Biochemist: Which surface of the bacterial ribonuclease VapC does this 63-residue minibinder cover?

The target sequence: MIVVDTSVISYFLIPGPLHDAACAAARKDEWCAPILWRSEFRNVLSIYVRHQRLPIDEARGLMRLAENLLWGREFTVRSSTVLDCISRSHRSAYDCEFVALALDLGIPLVTTDDPVVDEFPNTAVHLRAYAG

The starting binder: MVFTEELERRLRRKMTKKEREILIDKIDEKYKEYLKLKEENGGNSSKTFRQYFATLFSLILSI

Predicted starting complex, target first:
Amino acid sequence: MIVVDTSVISYFLIPGPLHDAACAAARKDEWCAPILWRSEFRNVLSIYVRHQRLPIDEARGLMRLAENLLWGREFTVRSSTVLDCISRSHRSAYDCEFVALALDLGIPLVTTDDPVVDEFPNTAVHLRAYAG
Amino acid sequence: MVFTEELERRLRRKMTKKEREILIDKIDEKYKEYLKLKEENGGNSSKTFRQYFATLFSLILSI
Repeated sequence: MIVVDTSVISYFLIPGPLHDAACAAARKDEWCAPILWRSEFRNVLSIYVRHQRLPIDEARGLMRLAENLLWGREFTVRSSTVLDCISRSHRSAYDCEFVALALDLGIPLVTTDDPVVDEFPNTAVHLRAYAG
Repeated sequence: MVFTEELERRLRRKMTKKEREILIDKIDEKYKEYLKLKEENGGNSSKTFRQYFATLFSLILSI
């Protein structure tokens, strides 16, 4: 099992340049994420609905599909672990939630965020390197 | 109603490992079709984008 961030989920379900890497990551292992991923992915979908004319019923379907992909693998994250990650980095509290879950579960975080990989090199791996 | 309602009913339960593998294969196949259609339509267009989601949901429902 690996922790994925919202960018990895987005590249899997929505056309983009890292789609093949996201598919490879999905073939290698099952995905988990902090429950925050739902709020972030809803925000991604809102951009497509407003700016790319994604019909709202298609956005609903994508959200349901993503929820099913993460079925039984969505977690609340310890505030103490998140705050520890904040104290050691320049990443947002939101980025630190994904790192903190990976630390608490003892598994990798797969992300497309280079600063996260650079600041947490023992926990985070770039999606291209993981798929690779 | 539309493909989305049927997809929601289909996705009310946890996918099996085999269903997940088929889903990944179908999404990857549809992405490759999207790239071909995008090239044919002279780049990124809203028509090509909507075609991708419409065909993707049809394939998912066939699992």

Structural biologist: It covers several helices and adjoining loops, where hydrophobic side chains lie among charged ones. The structures and binding effects are all model predictions, so experiments might show something different.

Biochemist: Call the best design so far the template. What does L7V/R20Y/S46Y do to the starting binder?

Structural biologist: It is predicted to weaken binding. Binder R20 hydrogen-bonds to the backbone of target A26 and D29, whereas Y20 only rests against target L69. Y46 gains a bond to the target's Q52 backbone, and V7 makes no lasting contact. Losing the arginine's bonds may be the cost, though this variant doesn't isolate it.

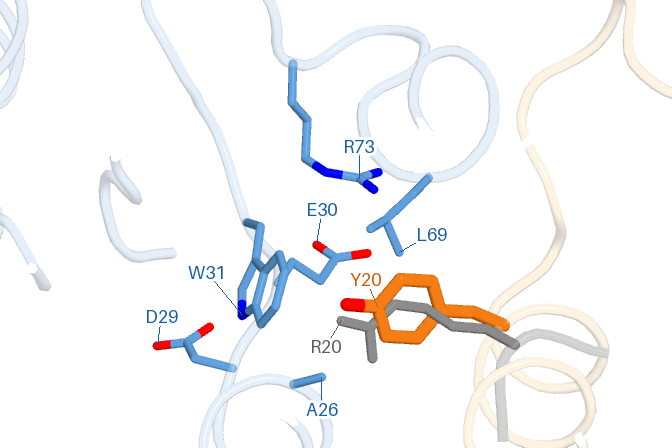
R20Y, with the old side chain gray, the new one orange, and target residues including A26, D29, E30 and L69 blue. These views use one predicted model apiece and draw its polar contacts as dashes; the text counts only contacts that most of the models share.

Biochemist: And Y52W?

Structural biologist: That ranks higher and becomes the template. Tryptophan keeps the tyrosine's contact with target P15, reaches H19 and hydrogen-bonds to the L13 backbone. Its larger ring and NH donor probably fit this site better.

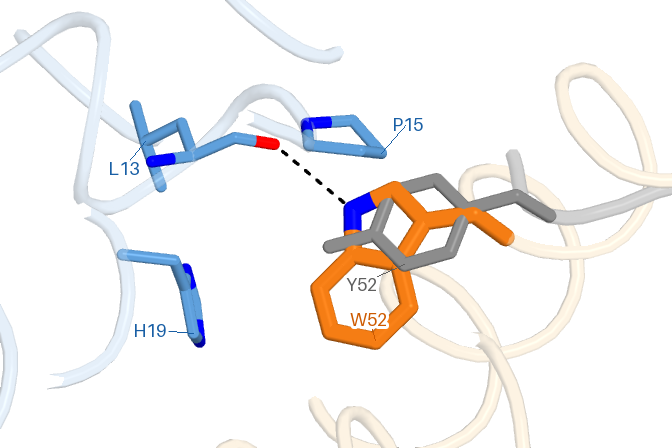
Y52W beside target L13, P15 and H19.

Biochemist: What about K14G, in the binder's loop?

Structural biologist: Predicted binding weakens. Glycine makes a backbone hydrogen bond to target N68 and removes a positive charge near R73, but gives up packing against W71. Binder R13 also loses its bond to N68. Those losses, or added flexibility, may outweigh the gains.

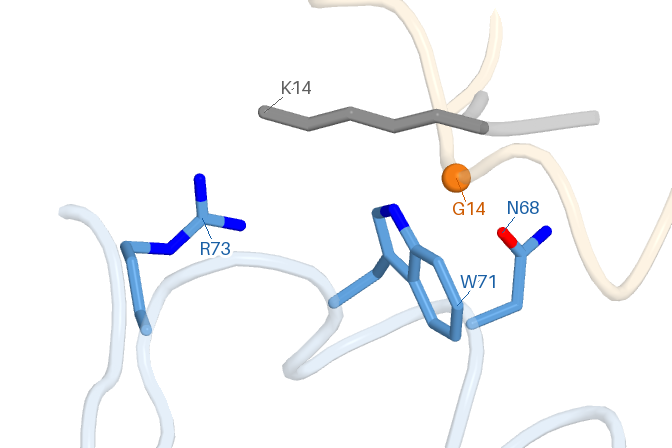
K14G with target N68, W71 and R73.

Biochemist: And next door, M15I?

Structural biologist: The ranking is about level, so M15 stays. Both residues touch target N68 and bond to it through their backbone, which may explain the tolerance.

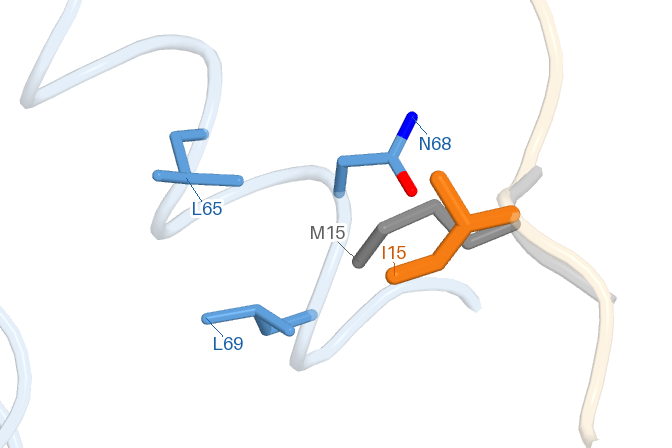
M15I near target L65, N68 and L69.

Biochemist: How does V2P/F49L fare?

Structural biologist: It is predicted to strengthen binding, and both mutations carry forward. In the binder's third helix, L49 keeps the phenylalanine's contacts with target P15 and Y48 while trading I14 for Q52. Position 2 has no stable contact either way, although nearby binder T4 gains a hydrogen bond to target D57. Either mutation could be responsible.

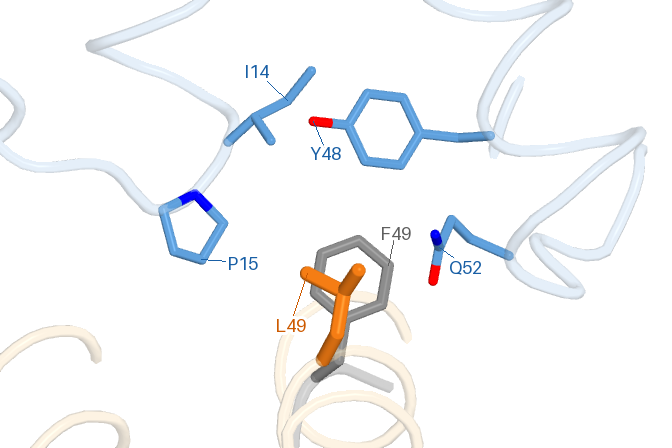
F49L among target I14, P15, Y48 and Q52.

Biochemist: What happens with D28S/S46T/A54K?

Structural biologist: This variant ranks higher and is the new template. Binder D28 forms a salt bridge with target R27 but sits near the acidic D20. Serine hydrogen-bonds to R27 instead, plausibly relieving repulsion. T46 only grazes target Q52, and K54 brushes target E58, losing the alanine's backbone bond. Their separate effects are unknown.

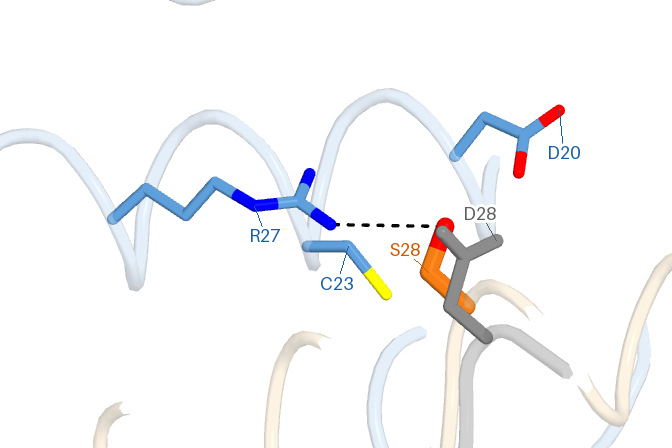
D28S with target D20, C23 and R27.

Biochemist: And L11F/R13L/F53Y?

Structural biologist: It ranks lower. Binder positions 11 and 13 keep their contacts, including backbone bonds to target N68, while Y53 exchanges target I14 for E58. A hydroxyl may suit that hydrophobic patch poorly, but the contacts offer no clear explanation.

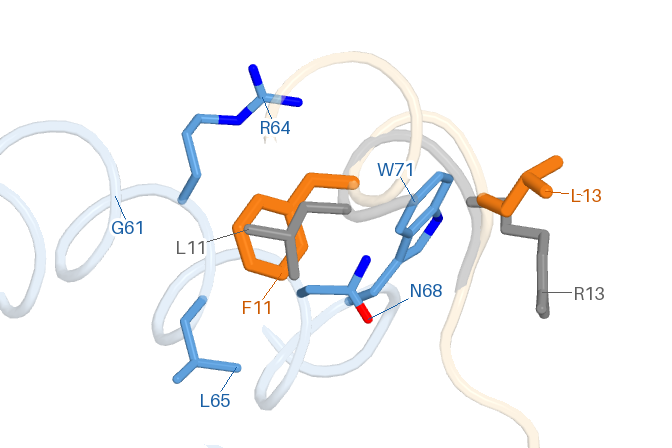
L11F/R13L near target R64, L65 and N68.

Biochemist: What about F53W/F57Y?

Structural biologist: The pair is predicted to weaken binding. W53 retains target I14, L54 and L62 and adds E58, but Y57 loses the phenylalanine's packing against E58, G61 and L62. That makes binder position 57 the likelier cause.

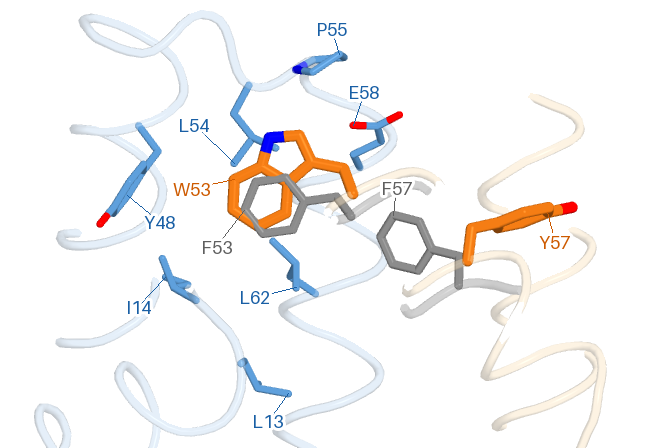
F53W/F57Y with target I14, L54, E58 and L62.

Biochemist: How does E8D/S45D/I60F compare?

Structural biologist: It ranks higher, and all three join the template. Where I60 touches only target L65, F60 also covers G61 and R64, perhaps because glycine leaves room for a ring. D8 turns a glancing contact with target R64 into a salt bridge, while position 45 stays off the interface. Binder F3 also gains contacts with target D57, R60 and R64, so the credit may be shared.

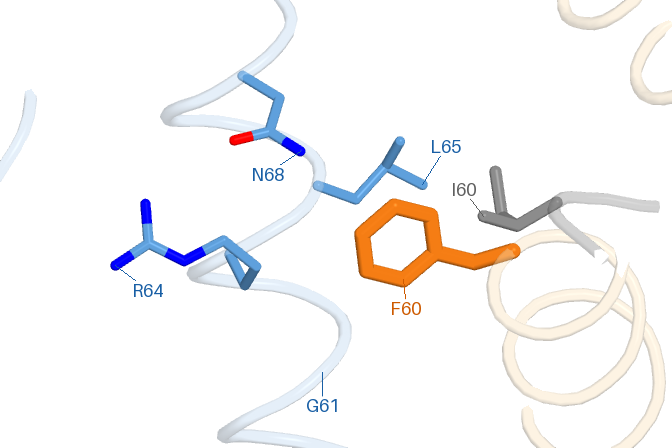
I60F beside target G61, R64 and L65.

Biochemist: And M15L/I24V/L56V?

Structural biologist: Predicted binding hardly changes, so the template stays. L15 adds target L69, V24 swaps target A26 for C23, and V56 keeps target L62 but loses L13 and L65. These hydrophobic gains and losses may cancel.

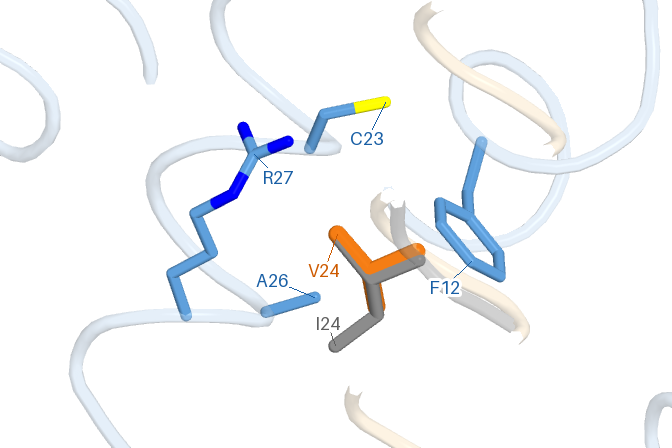
I24V among target F12, C23, A26 and R27.

Biochemist: What does P2Y/R20T/I24E do?

Structural biologist: It ranks far lower. T20 loses the arginine's bonds to the target backbone and its salt bridge with E30. E24 puts a charge against target F12 and A26, where isoleucine offers a nonpolar surface. Both could be costly, while binder position 2 remains peripheral.

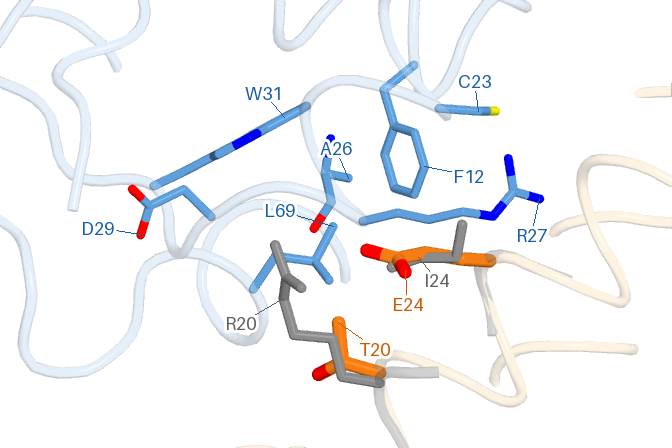
R20T/I24E with target F12, A26, D29 and L69.

Biochemist: And I27E/Y34F/F57Y?

Structural biologist: Binding is predicted to weaken greatly. E27 gains contact with target H19 but replaces a hydrophobic side chain against F12, probably at a cost in shedding water. Y57 again loses its hold on target E58 and G61. F34 preserves the contact with target P15, making it the least likely cause.

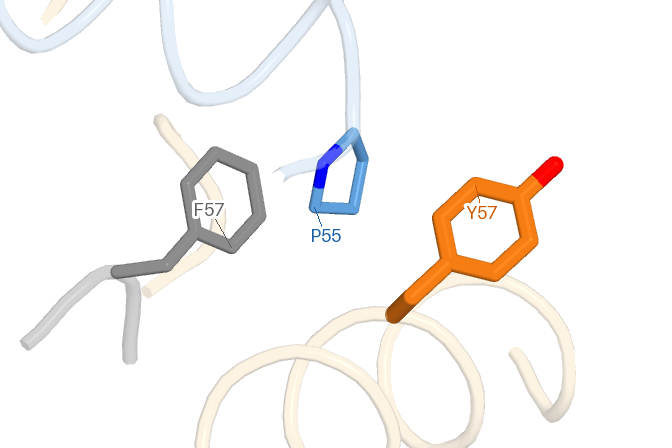
F57Y near target P55, with the old binder superimposed on the new pose.

Biochemist: How about F3M/I27V/S28N?

Structural biologist: That variant ranks lower. Binder F3 lies across target D57, R60, G61 and R64, whereas methionine just skims D57. V27 still meets target F12, and N28 gains hydrogen bonds to target D20 and R27. The missing ring may outweigh those bonds.

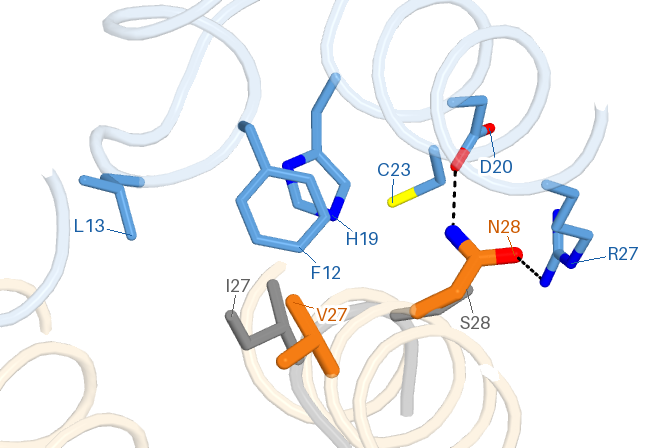
I27V/S28N with target F12, D20, C23 and R27.

Biochemist: What does F60L do alone?

Structural biologist: It is predicted to weaken binding. Leucine keeps target L65 but no longer reaches G61 or R64, and binder F3 loses contacts too. The ring may help seat this whole region.

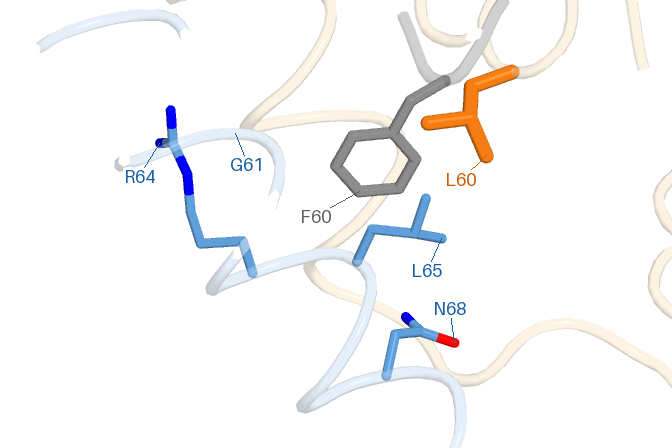
F60L beside target G61, R64 and L65.

Biochemist: And within R20K/L56V/F60L?

Structural biologist: The ranking is about the same, leaving the template unchanged. K20 preserves the bonds to target A26, D29 and E30, and V56 again touches only target L62. Here L60 does reach target G61 and R64, so leucine's shortfall seems to depend on its surroundings.

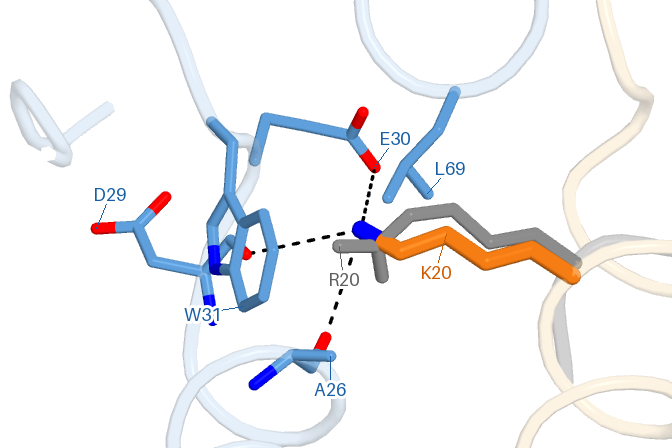
R20K with target A26, D29, E30 and L69.

Biochemist: What about R20K/R50K?

Structural biologist: Predicted binding holds steady, and neither mutation is kept. K20 retains target A26 and E30 but loses the bond to D29. K50 gives up the arginine's packing against target P55 and salt bridge with E58, suggesting those are dispensable.

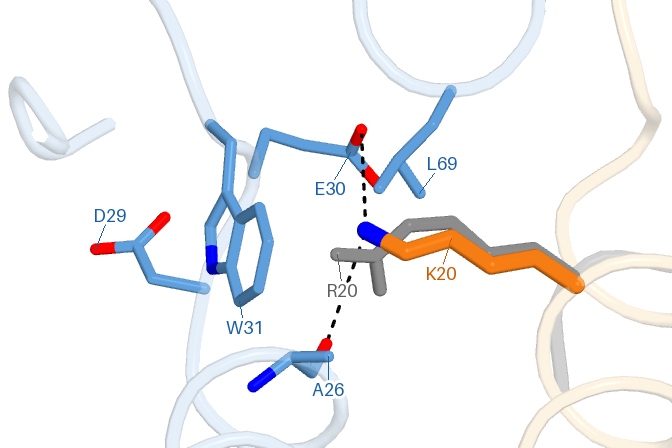
R20K near target A26, E30 and L69.

Biochemist: Which design is best overall?

Structural biologist: The one carrying V2P/E8D/D28S/S45D/S46T/F49L/Y52W/A54K/I60F. It ranks far higher than the start, and its interface is predicted with confidence.

Its sequence: MPFTEELDRRLRRKMTKKEREILIDKISEKYKEYLKLKEENGGNDTKTLRQWFKTLFSLFLSI

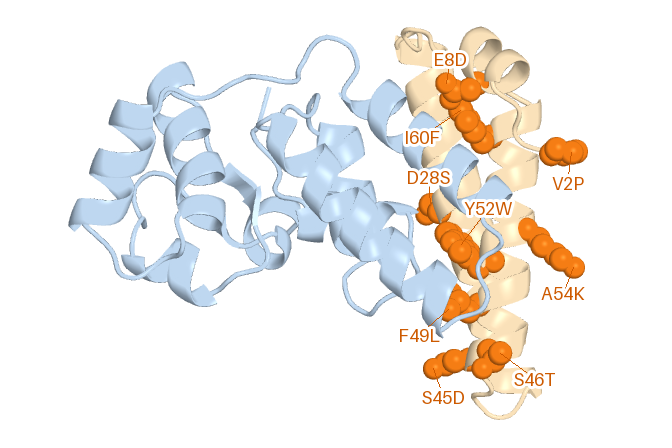
The final complex, with the target pale blue, the binder pale orange and side chains that differ from the start as orange spheres.

Biochemist: So what does this target want from a binder?

Structural biologist: The predictions favor broad hydrophobic coverage edged with polar contacts. Single mutations support binder W52 against target L13, P15 and H19, binder F60 over target G61, R64 and L65, and lysine over glycine at binder position 14.

Combined mutations suggest, less firmly, keeping phenylalanine at binder positions 3, 53 and 57, and nonpolar side chains at 24 and 27 against target F12. They also favor arginine or lysine at binder 20 facing target E30, and a small neutral residue at binder 28 near target D20. Variants with acids against target F12, tyrosine at binder 57 or no positive charge at binder 20 all rank lower, so the predictions argue for avoiding those.